Variants of a minibinder against ferrous iron transport protein A

A tryptophan on a helix was the landmark of this site on ferrous iron transport protein A from Cyanobacteriota. Around it lay small hydrophobic side chains, several basic residues and a strand available for backbone pairing.

Target sequence, possibly one domain of the protein: MDYTGFQSRTIALFLQRQRLTHRRMLEQCNLSLQSSELIIECPDKLATRAVWLRRVHIAKAAPKLGIASIRFK

Starting binder, 79 residues: MKKYVFFIKSKKDGTAMKFEMKLKNEKEVKENLKELKKELKKEGIKLKVIDSAFSEGHLPVFPDDEDDNTVYVFVEVEQ

Here is the predicted structure of the unmutated complex.
Amino acid sequence: MDYTGFQSRTIALFLQRQRLTHRRMLEQCNLSLQSSELIIECPDKLATRAVWLRRVHIAKAAPKLGIASIRFK
Amino acid sequence: MKKYVFFIKSKKDGTAMKFEMKLKNEKEVKENLKELKKELKKEGIKLKVIDSAFSEGHLPVFPDDEDDNTVYVFVEVEQ
Repeated sequence: MDYTGFQSRTIALFLQRQRLTHRRMLEQCNLSLQSSELIIECPDKLATRAVWLRRVHIAKAAPKLGIASIRFK
Repeated sequence: MKKYVFFIKSKKDGTAMKFEMKLKNEKEVKENLKELKKELKKEGIKLKVIDSAFSEGHLPVFPDDEDDNTVYVFVEVEQ
């Protein structure tokens, strides 16, 4: 199994499980997975705040995909 | 700027998650939680902020006395 493919698939599934409005916001961001930590780096402070305000809803998809924590960069 | 760690637990599905973000001070944390509460209320979700001091392992003890549509949050500062 390709580790790069696993990370890409996990992020793709995470995005796929999001509401459309939240997915559009997250698609503006650089998402990466290090071990079980999802790292979200948005292009500016406004985008960061928009995703951050919705973090509880966004996080619902995370545990079943093996994501244990979410860090905003 | 200080690093704040937000611990949340959703009673309905048992989801526990840790979020980290840099914020200026506790006033900004309180404003953040107020905005989050408004956002969740739109969907019938109660945000309960916990002032936990019961855990030595840096994990709060979350109550189990609210209905299923409750999300608990505890915030800790790191320097």

Nothing here was measured: all structures and binding effects were computational predictions.

That tryptophan, the target's W52, initially met the binder's F6, F19, M21 and N32. The binder's second strand paired with the backbone of target I70 and F72, while its first helix lay against the target helix from R49 to H57. Each variant was made from the best design so far, called the template, and compared with it.

1. With N to Y at position 32 and E to W at position 39, the binder was predicted to bind far less avidly. In the first helix, N32 had hydrogen-bonded to target W52, while E39 only grazed target L53 and R54. The variant could not be placed reliably. Two bulky rings may have crowded the helices, but neither was tested alone.

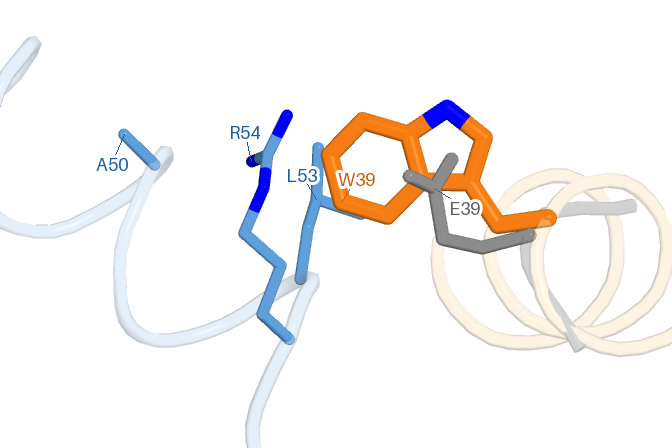
E to W at position 39, overlaid on the template's pose, with the old side chain gray, the new one orange and target A50, L53 and R54 blue. In every panel, a dashed line is a polar contact in that particular model; the description keeps to bonds found in a majority of the models.

2. When F to Y at position 19 was applied, predicted binding weakened. From the second strand, F19 had nestled among target W52, R55, A59 and I70. No dependable pose emerged, but the added hydroxyl plausibly suited this largely nonpolar pocket poorly.

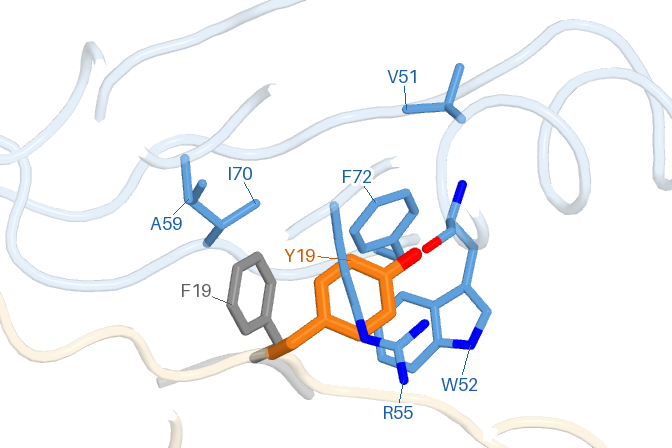
F to Y at position 19, overlaid on the template's pose among target W52, R55, A59 and I70.

3. Carrying K to E at position 22, the binder improved in predicted binding and became the template. Neither side chain at this second-strand position touched the target steadily, although binder D13 gained a salt bridge to target K60. Direct contacts did not explain the gain; a more negative binder may have suited this basic site.

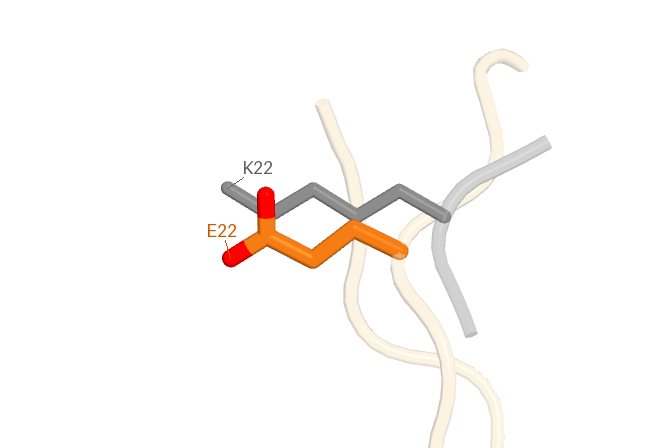
K to E at position 22, with no target residue near enough to be drawn.

4. Relative to the template, F to S at position 19 and E to R at position 20 greatly weakened the computed association. No trustworthy pose remained. Serine probably left the F19 pocket empty, and arginine would have put a positive charge where E20 had rested against target R71. Their effects could not be separated.

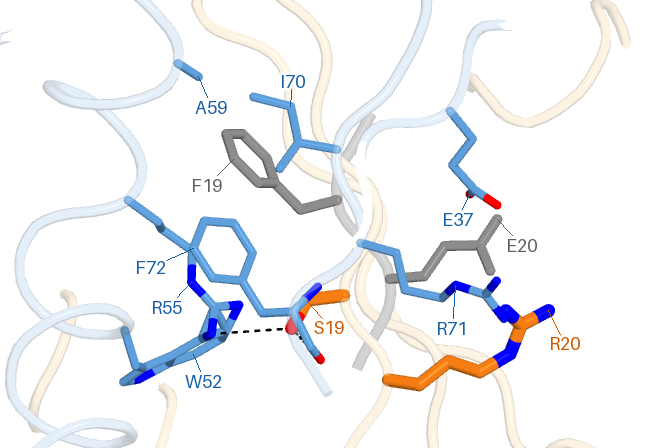
F to S at position 19 and E to R at position 20, with target E37, W52, I70 and R71.

5. With E to K at position 35, the binder was expected to bind less avidly. On the first helix, E35 had formed a salt bridge with target R49. Lysine leaned on target L53 but brought like charges together at R49, the likely reason for the decline. The bridge from binder D13 to target K60 also disappeared.

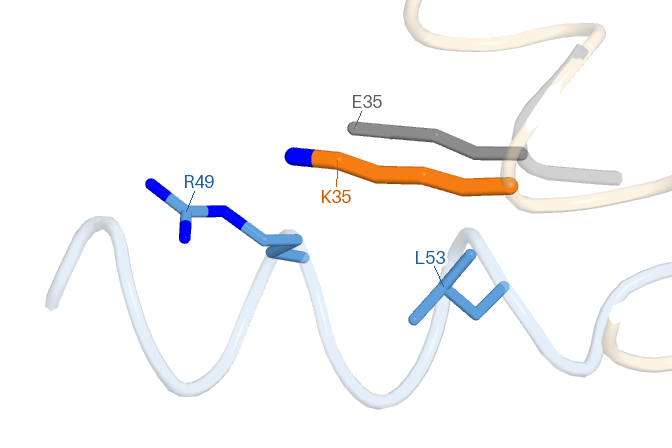
E to K at position 35, beside target R49 and L53.

6. When F to Y at position 19 was applied again, now alongside E22, predicted binding weakened sharply. The snug fit against target W52, R55, A59 and I70 gave way to an uncertain placement. Evidently the charge change at position 22 did not make the hydroxyl acceptable.

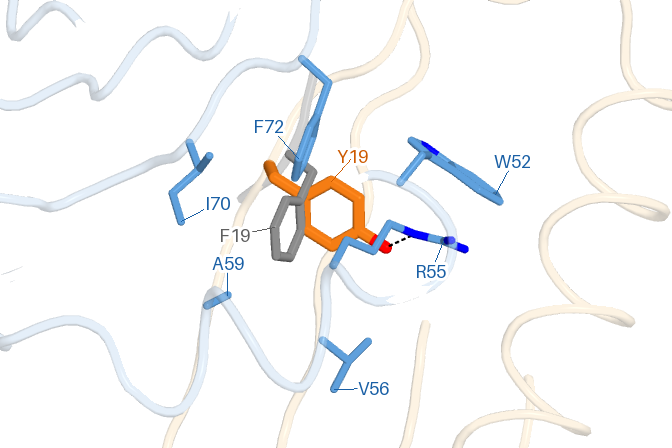
F to Y at position 19, with target W52, R55, V56, A59, I70 and F72.

7. Carrying E to D at position 35 and E to K at position 43, the binder was severely impaired in modelled binding. In this template, E43 of the first helix had a salt bridge to target R19 and a hydrogen bond to target H57. Aspartate may have fallen short of target R49, and lysine may have repelled R19, but there was no reliable pose to check either idea.

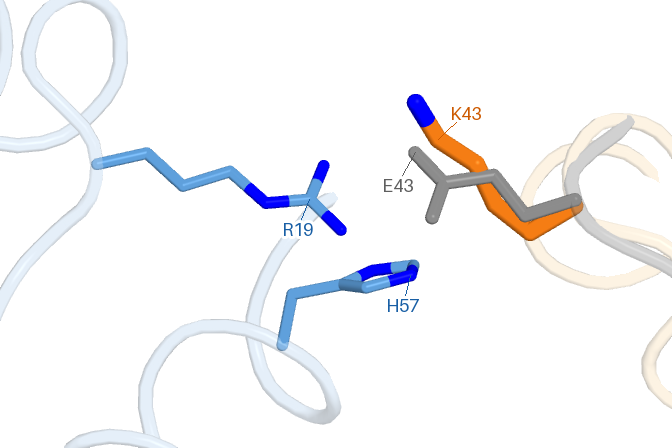
E to K at position 43, overlaid on the template's pose near target R19 and H57.

8. Relative to the template, F to Y at position 19 and I to H at position 45 greatly weakened the predicted association. I45, in a binder loop, had only brushed target H57, and the variant found no convincing placement. Tyrosine alone had already done comparable damage, so the histidine's effect remained unknown.

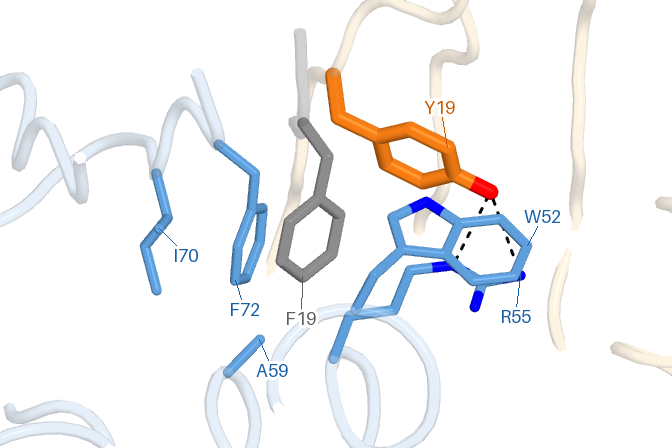
F to Y at position 19, surrounded by target W52, R55, A59, I70 and F72.

9. With K to R at position 18 and E to K at position 43, the binder was predicted to bind much less avidly. K18 had lain against target S69 and paired through its backbone with target I70, which arginine could in principle also do. The pose was unresolved, but suspicion fell on the charge reversal near target R19, shared with variant 7 though never isolated.

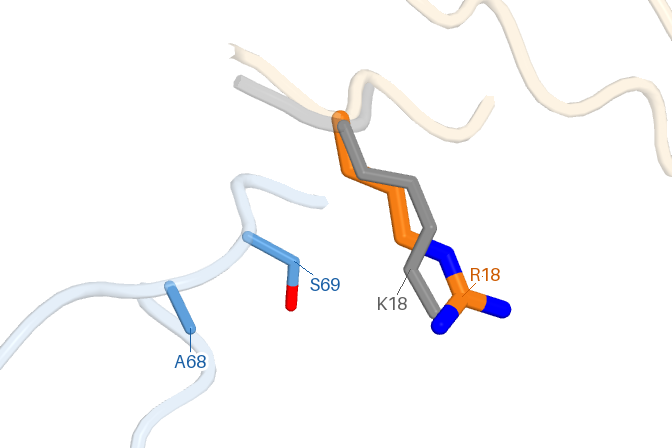
K to R at position 18, overlaid on the template's pose beside target A68 and S69.

10. When E to Y at position 20 and E to Q at position 43 were applied, computed binding strengthened, and both entered the template. Y20 kept the backbone hydrogen bonds to target I70 and F72 and lay across target S69 and R71, while binder E78 gained a salt bridge to R71. Q43 gave up the bridge to target R19 and scarcely reached H57, and binder M17 and V71 lost some packing. Removing an acid near target E37 may have outweighed those losses, although neither mutation could be credited alone.

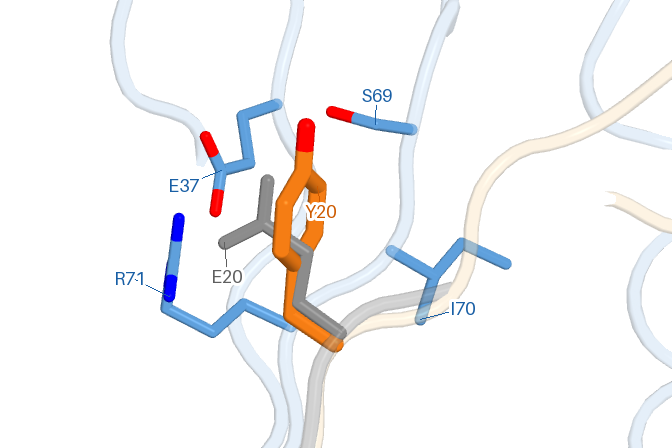
E to Y at position 20, with target E37, S69, I70 and R71.

11. Carrying K to N at position 18 and L to N at position 40, the binder was greatly impaired in predicted binding. N18 kept its backbone pairing but left target S69. On the first helix, L40 had covered target V56, whereas N40 made no lasting contact. Binder I8 shifted from V56 to W52, and binder N32 lost its hold on that tryptophan. Uncovering the hydrophobic valine plausibly contributed.

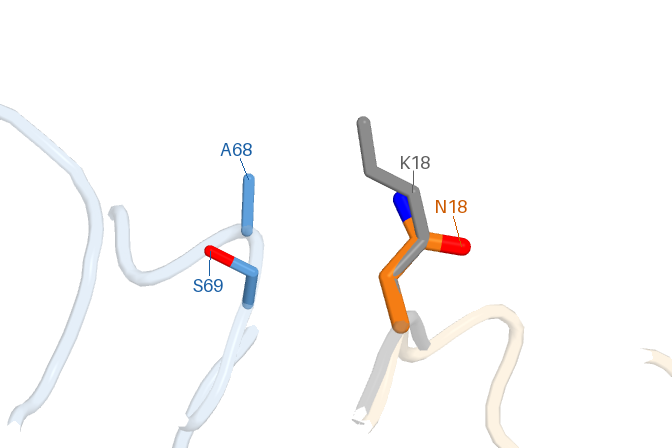
K to N at position 18, beside target A68 and S69.

12. Relative to the template, F to W at position 6 and F to D at position 19 drastically weakened the modelled association. Both phenylalanines, on the first and second strands, had pressed against target W52. With no credible pose, the explanation was inferential: aspartate would be costly to bury, and the larger ring might not fit.

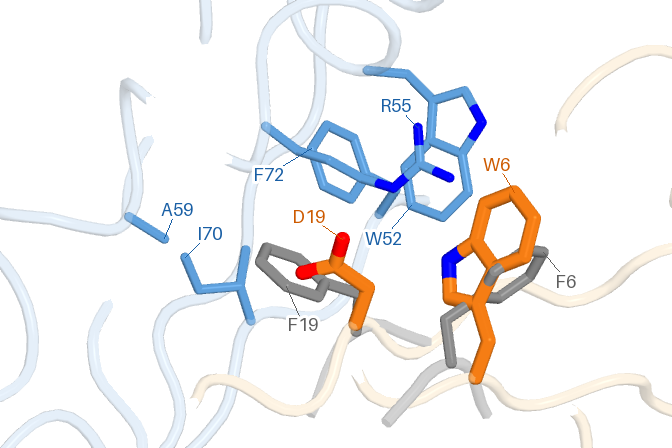
F to W at position 6 and F to D at position 19, overlaid on the template's pose near target W52, R55, A59 and I70.

13. With L to V at position 36, the binder was expected to bind far less avidly. L36 had reached from the first helix to target R55, and the variant had no well-defined pose. Valine is shorter, branches close to the backbone and favors helices less, so it may have compromised both the packing and the helix.

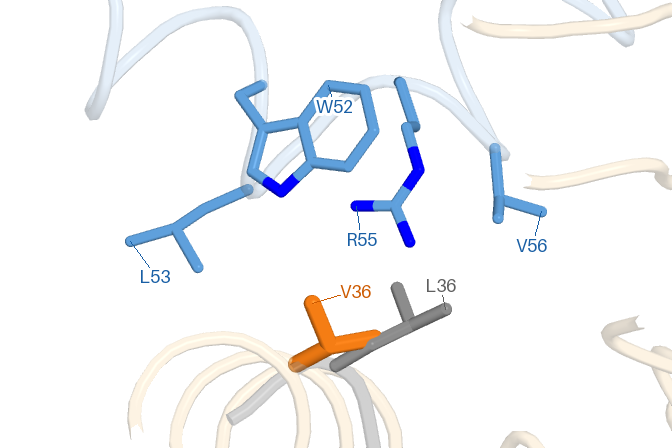
L to V at position 36, with target W52, L53, R55 and V56.

14. When Y to F at position 20 was applied, predicted binding persisted essentially unchanged, and the template kept tyrosine. Phenylalanine made the same contacts with target S69 and R71 and the same backbone bonds. Here, unlike at position 19, the hydroxyl seemed to matter little.

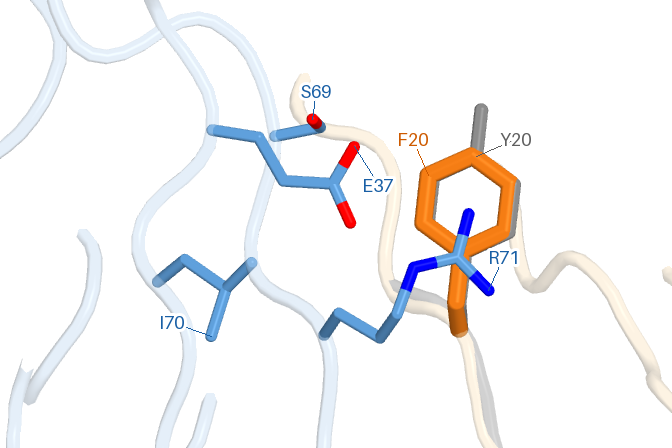
Y to F at position 20, with target E37, S69, I70 and R71.

15. Carrying Y to T at position 20 and Q to N at position 43, the binder improved in computed binding and became the template. T20 lost target S69 but kept the strand pairing and its contact with target R71. N43 lay against target H57 and hydrogen-bonded to it, where glutamine had merely skimmed it. Elsewhere, binder S10 gained a hydrogen bond to target K60 and binder T15 reached target A59, although binder K3 approached the like-charged R71 and binder I8 and M17 shed some packing. Threonine's preference for strands and asparagine's fit could both have helped.

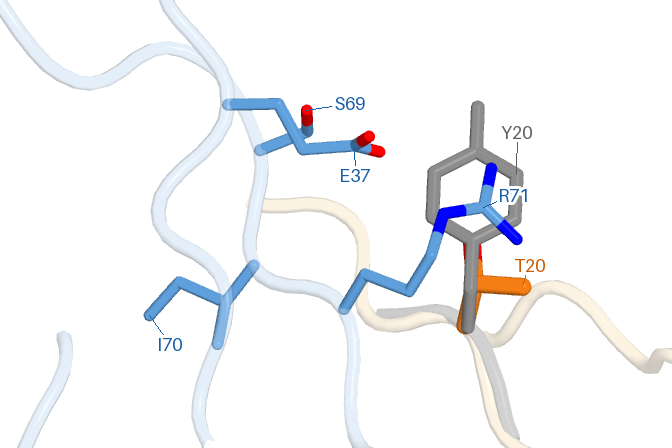
Y to T at position 20, with target E37, S69, I70 and R71.

16. Relative to the template, T to E at position 20 and E to D at position 39 greatly weakened the predicted association. The complex could not be modelled with confidence. Glutamate presumably restored the repulsion with target E37, and aspartate may have lost the contact that binder E39 made with target L53. Earlier templates had tolerated E20, so it need not have been the whole explanation.

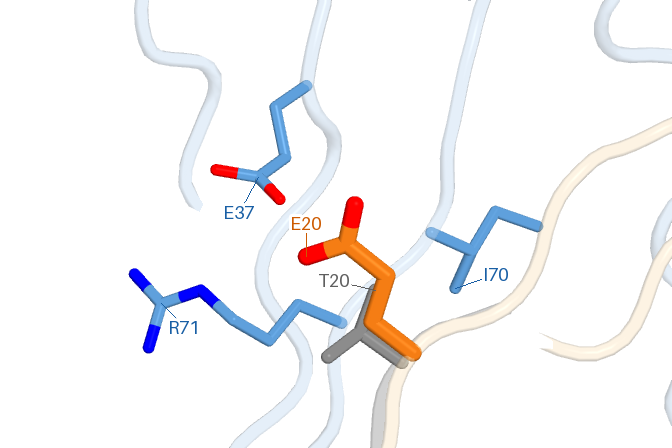
T to E at position 20, with target E37, I70 and R71.

The best design overall was variant 15, which carried K to E at position 22, E to T at position 20 and E to N at position 43. It was predicted to bind far better than the start, with a confidently modelled interface.

Final sequence: MKKYVFFIKSKKDGTAMKFTMELKNEKEVKENLKELKKELKKNGIKLKVIDSAFSEGHLPVFPDDEDDNTVYVFVEVEQ

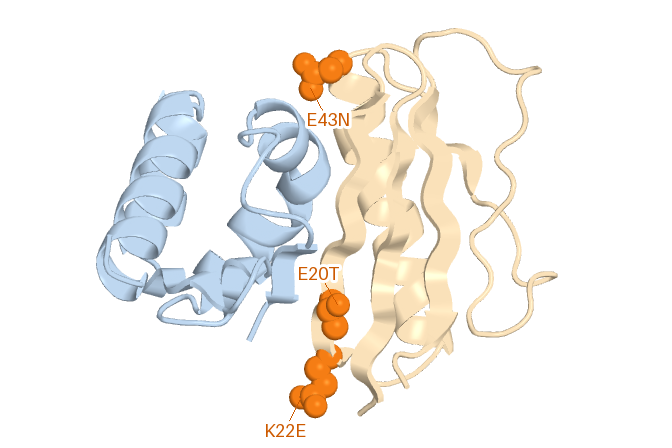
The final complex, with the target pale blue, the binder pale orange and side chains that differ from the start as orange spheres.

The predictions favored a binder that paired its backbone at positions 18 and 20 with target I70 and F72, and enclosed target W52 with F6, F19, M21 and a hydrogen-bonding N32. The clearest side-chain preferences, each tested by a single mutation, were phenylalanine at 19, leucine at 36 and glutamate at 35, opposite target R49. Leucine at 40, over target V56, had support only from a paired change.

Around that core, the predictions favored glutamate at 22 and, on evidence from paired mutations, an uncharged residue such as threonine at 20 and a short amide at 43 facing target H57. They argued against adding polarity at 19, shortening the leucine at 36, or placing like charges together, especially lysine opposite target R49 and probably R19.